Designing a minibinder against a DUF4145 protein

How does a small protein grip a surface where greasy side chains lie among acids and bases? Covering the nonpolar parts is generally favorable, but every charge buried along the way gives up water and needs a partner in return. That was the problem posed by a largely helical site on our target, a DUF4145 domain-containing protein from Bacteroidota.

Here is the target sequence, which may be one domain of the protein: MTVHELIEQTADFEKLQQVEQIKLIAFFHCKEHSKEFFETKHIKEEFEKHSLVTPAGITSLIPRMRKSKPPVFILTKNGNSIHRTIKKELEEQYFGSSHKKEVSQTLRDLLNDIQGGEQKRFLEEAISCFEIKSYRAAITMTWLLTIDCLYDYVLNPTRINTFNQAIQSHGKYKKIVVSKKDDFSDIKESDFIELLRVAKLISNDTRKILDEKLGVRNSCAHPNSLDVLDYKAIGFIQDLVINVINKYQ

And here is the 67-residue starting binder: RRFFFKDDGDKYYFASRDSYKLDDEDYELYTTAEFDGNKFTLYMYNKNDKGTYYRKYEYDRDKKTIS

Co-folded model of the target and the binder:
């Protein structure tokens, strides 16, 4: 979870005590940048970046937090570190088994809205991947399910002619006529989303969601070694099921 | 083969493709998902002018394991 995401998910973050704000921002700053140590200037920059009021005494507060009972921070030769007890508490609070059970149940509740039996089974498999920490797999499966849902939406007799008219005006796919799901195999997903919007079969808000989530799916598939965290998978699954699958199924 | 097709023994297939640019390189992406009884296999192939790179996940529903 990034510092941005922490602030968005925390109701009234700016109303927390200043030492609590500093503690959380330091913890998630270190998580976001994959580092153990931080300097006071980095925490000041996070407050400014996120349009938060920087604690006026932050340069004296951080040393006081090292001397508190229990201490929040420890000063090392490499900079400030979060005390192991506080780190353990925050890990349990934000990533602990009770939180994971609540998140898992929230995701499984989405299954109740899925009308197709095979699509429900596929989403359950994606959620099962999430539950065993296979976040890239969960993201990719949810994307595939979403696209499959949109293919079925287009294949409806009331919409297929409108979609094929949009294809006819597209220079790249002019010779393609879609009549069955296999016919989509020659249309790239990014072009499919564009054609849906041009045909006015989805709203522009839906197009924006699909374009954003396609970027996330491509990042997950790319050979680089970026870590995918649980909160990215949660948001991905929720956004696509709630805003796309539920609307167009 | 595509999207929730049954083939002898409840086998399902899905395939998709896209292209994207990252760090001034062009990539083609091919994603397939195949269900075969208790297992599914997810492939993600990325191709540029230098080669083909892939990720593979194989999930076993009975054992609840991934490899």
């Amino acid at each position: 979870m990034t510092v941005h995401e922490l602030i968005e998910q925390t109701a009234d973050f700016e109303k927390l005590q200043q030492v609590e704000q500093i503690k959380l921002i330091a913890f998630f700053h270190c998580k976001e940048h994959s580092k153990e140590f931080f300097e006071t200037k980095h925490i000041k920059e996070e407050f400014e970046k996120h349009s938060l009021v920087t604690p006026a005494g932050i340069t004296s507060l951080i040393p006081r937090m090292r001397k508190s009972k229990p201490p929040v921070f420890i000063l090392t030769k490499n900079g400030n570190s979060i005390h192991r007890t506080i780190k353990k508490e925050l890990e349990e609070q934000y990533f602990g088994s009770s939180h994971k059970k609540e998140v898992s149940q929230t995701l499984r509740d989405l299954l109740n809205d899925i009308q197709g039996g095979e699509q429900k089974r596929f989403l359950e498999e994606a959620i099962s991947c999430f539950e065993i920490k296979s976040y890239r797999a969960a993201i990719t499966m949810t994307w595939l399910l979403t696209i499959d849902c949109l293919y079925d939406y287009v294949l409806n007799p009331t919409r297929i002619n409108t979609f094929n008219q949009a294809i006819q005006s597209h220079g790249k796919y002019k010779k393609i006529v879609v009549s069955k799901k296999d016919d989509f195999s020659d249309i790239k997903e990014s072009d499919f989303i564009e054609l849906l919007r041009v045909a006015k079969l989805i709203s522009n808000d839906t197009r924006k969601i699909l374009d954003e989530k396609l970027g996330v799916r491509n990042s997950c598939a790319h050979p680089n070694s970026l870590d995918v965290l649980d909160y990215k998978a949660i948001g991905f699954i929720q956004d696509l099921v709630i805003n796309v699958i539920n609307k167009y199924q | 083969r595509r999207f929730f097709f049954k083939d002898d023994g409840d086998k399902y297939y899905f395939a998709s493709r896209d292209s994207y640019k990252l760090d001034d390189e062009d990539y083609e992406l091919y994603t397939t998902a195949e269900f075969d009884g208790n297992k599914f296999t997810l492939y993600m192939y990325n191709k540029n002018d230098k080669g083909t790179y892939y990720r593979k996940y194989e999930y076993d529903r009975d054992k609840k394991t991934i490899s």

Every structure and binding outcome described here was computed, and none was measured.

The binder laid its strands across the target's helices. Its F14, F40, L42 and M44 covered a patch formed by target A137, T140, M141 and L144, while its first strand ran alongside target K188, E189 and S190. To keep the chains apart, remember that every target residue we meet is numbered above 100. A script chose the substitutions, and each mutant was built from and compared with the best design so far, the incumbent.

The first mutant, S19D/R55D, left predicted binding about the same. Binder D19 replaced a hydrogen bond to target K188 with a salt bridge. On the fourth strand, R55 had sat near the like charge of target R136 while hydrogen bonding to the backbone of H222, and D55 gave up that bond to pair with R136. The new salt bridges may only have repaid the lost hydrogen bonds and the cost of shedding water. The starting design stayed.

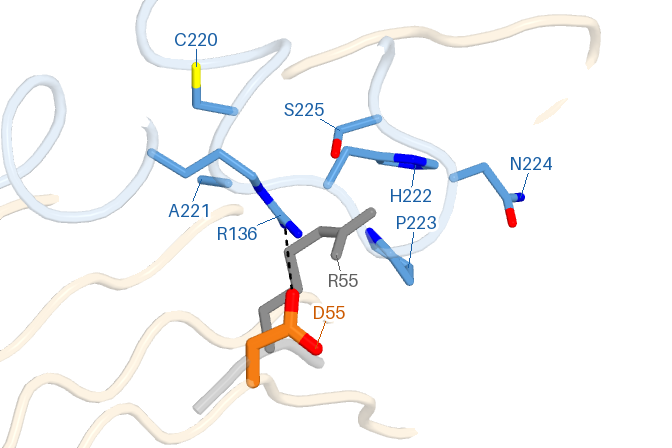
R55D near target R136 and H222, with the old side chain in gray, the new one in orange and target residues in blue. Each close-up shows one of several predicted models, with close polar atoms joined by dashes; the text counts only contacts that most of the models share.

With F14R/T31S/I66L, predicted binding was weaker, and the mutant was dropped. Binder F14 and T31 had both rested on target L144, and I66 on I132 and S134. The mutant could not be placed reliably, so its contacts are unknown. Bringing a charged arginine up to a leucine is a plausible culprit, though it was not tested alone.

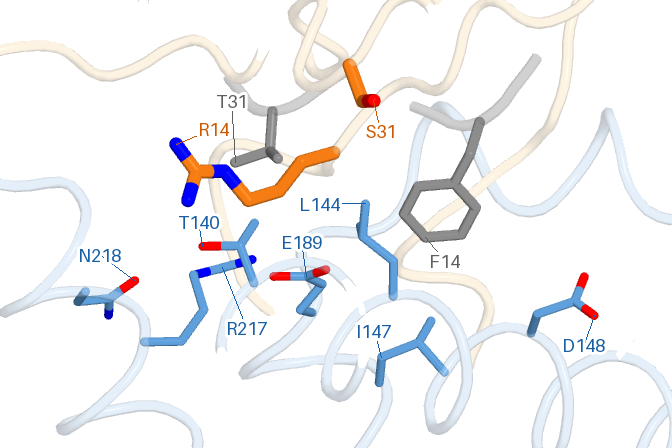
F14R and T31S, laid onto the earlier design's pose, near target T140, L144 and D148.

L22Y/N46V strengthened predicted binding. Binder L22, on the first strand, had touched only target H222, whereas the larger tyrosine also reached N218 and S219. On the third strand, V46 traded asparagine's hydrogen bond to the backbone of target A221 for packing against that residue, and kept P223. Broader coverage around this target loop probably helped, but either substitution could be responsible. The mutant became the incumbent.

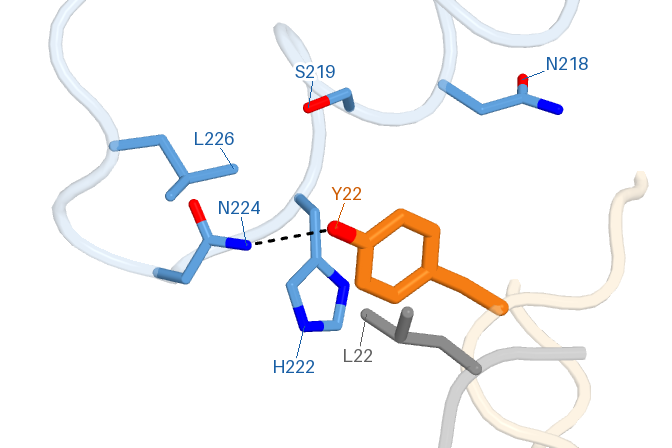
L22Y beside target N218, S219 and H222.

Next came F3M/R17E/Y22L, for which predicted binding was weaker. In the incumbent, the binder's loop residue F3 nestled among target L144, I147, D148 and Y151, but methionine found no lasting contact. Returning position 22 to leucine surrendered N218 and S219. E17 made a main-chain hydrogen bond with target E189 in place of arginine's bond to the backbone of S185. Losing the packing of two aromatic rings seems the likeliest cost, and nothing was kept.

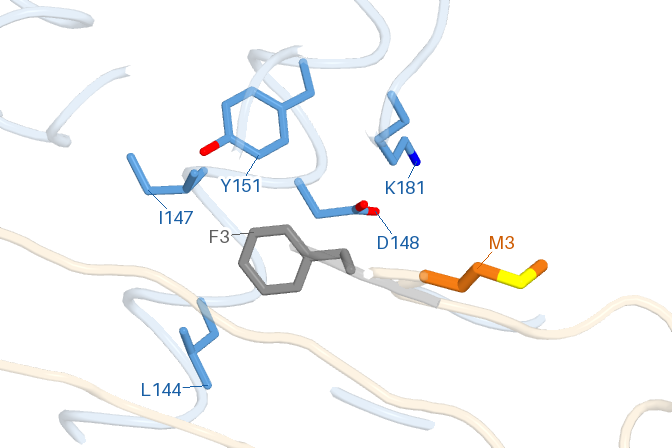
F3M with target L144, I147, D148 and Y151.

D7H/D18Y/Y22H made predicted binding far weaker and was discarded. Binder D7, in a loop, had no regular partner, but D18, on the first strand, had been hydrogen bonded to the backbone of target E189 and paired with R217. No dependable pose emerged for the mutant. A bulky, neutral tyrosine may have fitted that polar niche badly, and histidine at 22 may have covered less of the target.

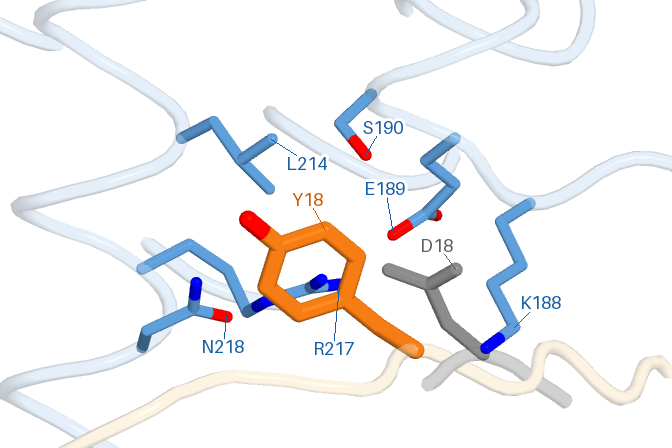
D18Y among target E189, S190, L214 and R217.

For R17Q/D18Y, predicted binding was also far weaker, and the incumbent stood. The substitutions put at risk both R17's hydrogen bond to the backbone of target S185 and D18's polar contacts, and again the complex could not be modelled with confidence. Two large losses sharing D18Y cast suspicion on the tyrosine, although neither isolated it.

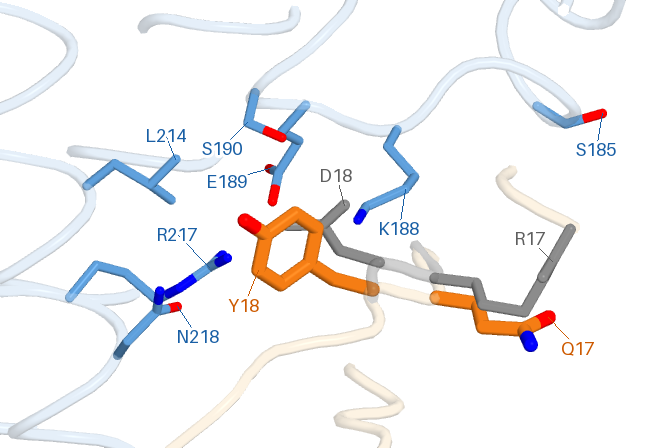
D18Y and R17Q near target S185, K188, E189 and R217.

F3K/R55Y gave weaker predicted binding. Lysine at binder position 3 left the phenylalanine's patch and only grazed target D182. Y55 lay against target A221 and P223, removing the like-charge pairing with R136 but also arginine's hydrogen bonds to the backbones of H222 and N224. Either the lost ring or the lost bonds could explain the result, and neither substitution went forward.

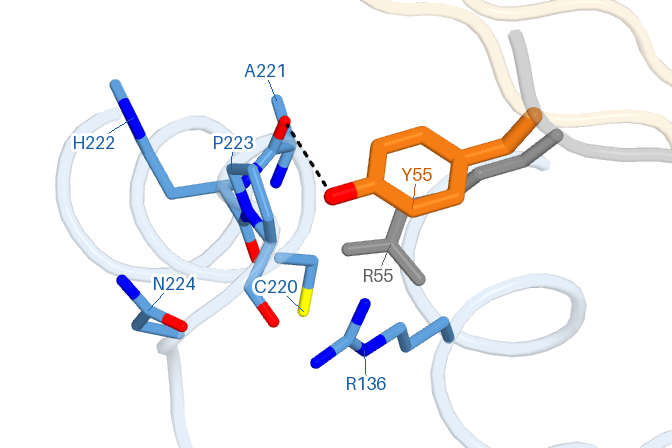
R55Y near target R136, A221, H222 and P223.

Predicted binding hardly moved with Y57I/Y59H/K64R. On the binder's fourth strand, I57 kept target A137 but let go of R136, and H59 kept I132 but let go of S128. K64 had only skimmed I132, and arginine there had no stable partner. This end of the binder appeared to tolerate smaller side chains, and the incumbent was unchanged.

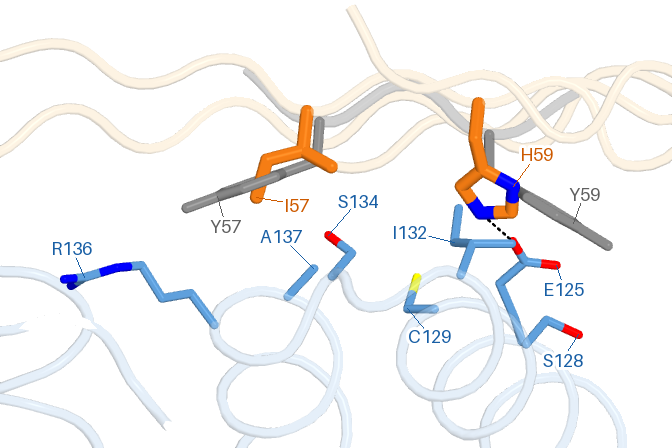
Y59H and Y57I with target S128, I132, R136 and A137.

R2K/D18N/I66M weakened predicted binding and was set aside. Binder R2 had touched target Y151, F184 and S185 and formed a salt bridge with E189, while lysine reached just D182 and S185. N18 still lay against E189, but without aspartate's backbone hydrogen bond or its salt bridge to R217. M66 added contact with target C129. Asparagine is nearly the shape of aspartate, so charge may matter at 18, though the losses at position 2 could also account for the outcome.

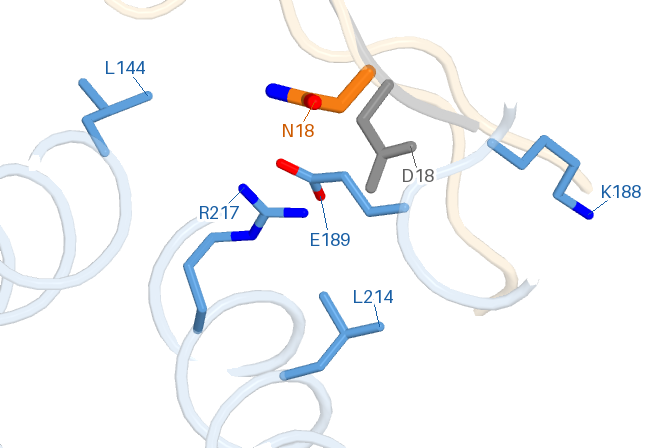
D18N beside target E189, L214 and R217.

In the case of F3R/A33P, predicted binding was weaker, so the incumbent remained. Arginine, like lysine before it, merely brushed target D182. Binder P33 gained contact with target L144, but proline lacks a backbone amide hydrogen and may have disturbed the second strand. Three different replacements of F3 had now accompanied losses, suggesting that its ring was useful.

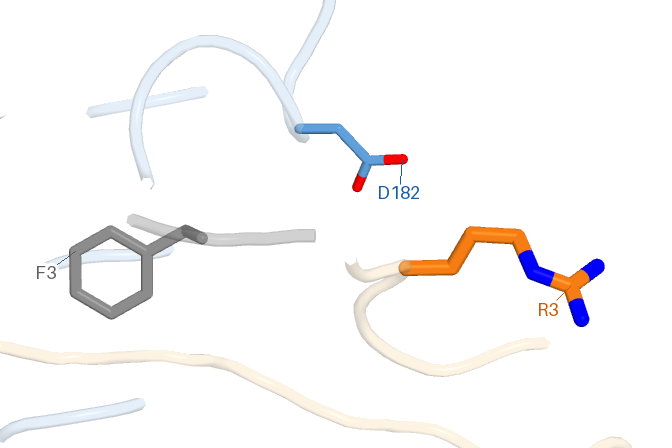
F3R near target D182, with the old binder laid onto the new pose.

F14Y/R17W/M44I brought stronger predicted binding. Binder F14 had touched only target F122 in the incumbent, and tyrosine extended this to L144 and D148. W17 preserved the hydrogen bond to the backbone of target S185, leaned on I187 and K188, and made a main-chain bond with E189. I44 held T140 but lost A221. Tyrosine and tryptophan each combine a broad ring with a polar group, which may suit so mixed a surface. The three substitutions went forward together as the new incumbent.

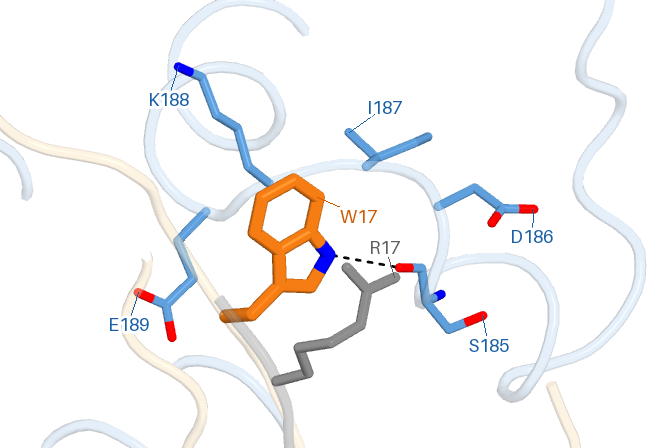
R17W alongside target S185, I187, K188 and E189.

F4A/Y59Q made no appreciable difference to predicted binding and was not adopted. Alanine removed the contact between binder position 4 and target S185. Where Y59 had pressed against target E125, S128 and I132, glutamine made only glancing contact with E125, S128 and C129. These two rings apparently contributed little, a reminder that a visible contact need not be an important one.

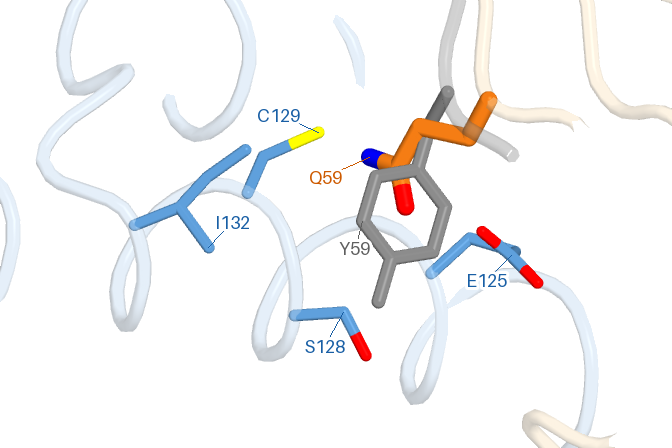
Y59Q near target E125, S128, C129 and I132.

With Y14F/D18E/I44E, predicted binding became far weaker. In this incumbent, binder D18 sat against target E189, S190 and L214, hydrogen bonding to both the backbone and side chain of S190. The mutant had no trustworthy pose, so we can only infer the cause. Glutamate may have been too long at 18, E44 put a charge where isoleucine had covered target T140, and F14 lacked the hydroxyl of a tyrosine that had reached D148. All three were discarded.

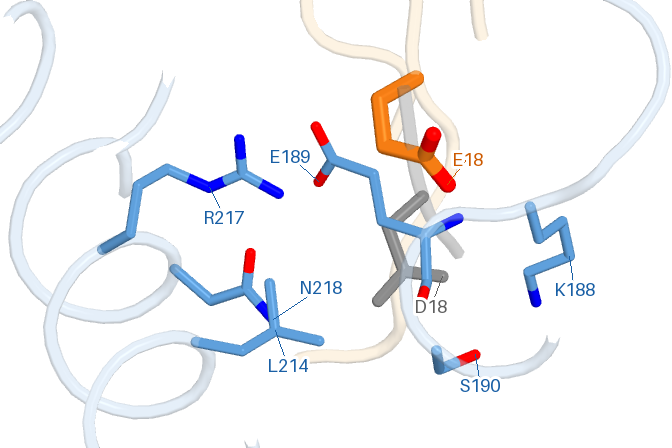
D18E with target E189, S190 and L214.

D18R/T32M/R55Y likewise produced far weaker predicted binding and left the incumbent in place. Binder T32 had scarcely reached target L144, and R55 had hydrogen bonded to the backbone of C220. The mutant's own placement was too uncertain to read. Arginine at 18 reversed the charge and added considerable length beside target S190, making it the leading suspect, although R55Y had also appeared in an earlier loss.

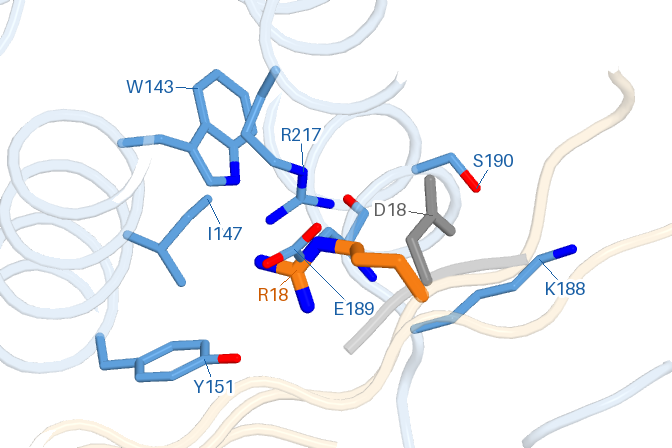
D18R, laid onto the earlier design's pose, near target E189, S190 and R217.

Predicted binding was stronger with T31S/F40M, and both were kept. On the binder's second strand, S31 settled against target L144, which threonine had only lightly touched. On the third, M40 retained target F122 and M141 but no longer met E125. Elsewhere, binder Y12 gained a hydrogen bond to target D148, and Y14 reached L145. A smaller residue and a more flexible one may have let the strands seat better. T31S had earlier been part of a losing mutant, which shows how little a group's result says about each member.

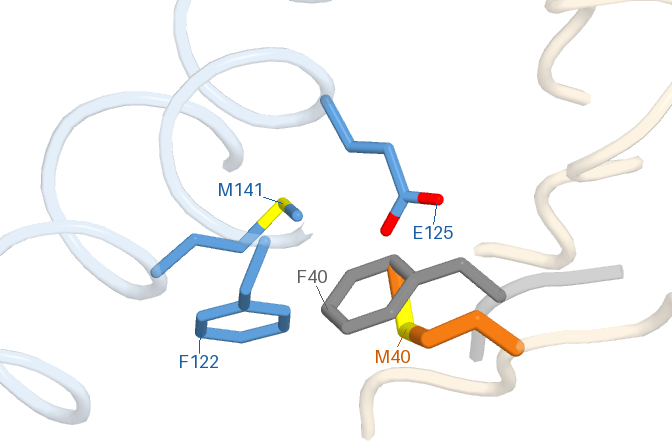
F40M beside target F122, E125 and M141.

That mutant was the best design overall. It carried F14Y/R17W/L22Y/T31S/F40M/M44I/N46V, its modelled interface was confident, and its predicted binding was far stronger than that of the starting design.

Here is its sequence: RRFFFKDDGDKYYYASWDSYKYDDEDYELYSTAEFDGNKMTLYIYVKNDKGTYYRKYEYDRDKKTIS

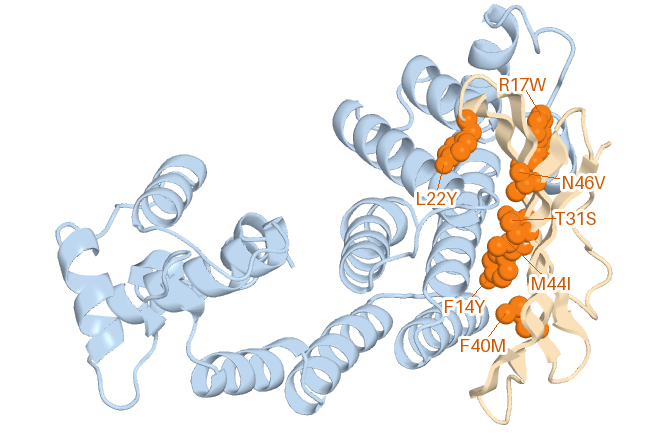
The whole final complex, with the target in pale blue, the binder in pale orange and side chains that differ from the start as orange spheres.

So what does this target want from a binder? The predictions favored a first strand running beside target K188 to S190, with aspartate at binder position 18. Every mutant that replaced it lost ground, and the losses were large with tyrosine, glutamate or arginine. Around it they favored aromatic residues with polar groups: Y14 across target F122, L144, L145 and D148, W17 on I187 and K188, and Y22 at H222. They also favored keeping phenylalanine at 3, although its partner had shifted to target S185 by the end.

Across the middle, the predictions favored uncharged side chains of modest size, with binder S31 at target L144, M40 at F122 and M141, I44 at T140 and V46 at P223. Binder positions 4, 57, 59 and 64 tolerated the changes tried, and added salt bridges at 19 and 55 brought no net gain. Because substitutions always came in groups, these preferences remain inferences. On that evidence, the things to avoid were replacing D18, exchanging the ring at 3 for a flexible chain, and putting charge at 14 or 44, against the target's nonpolar patch.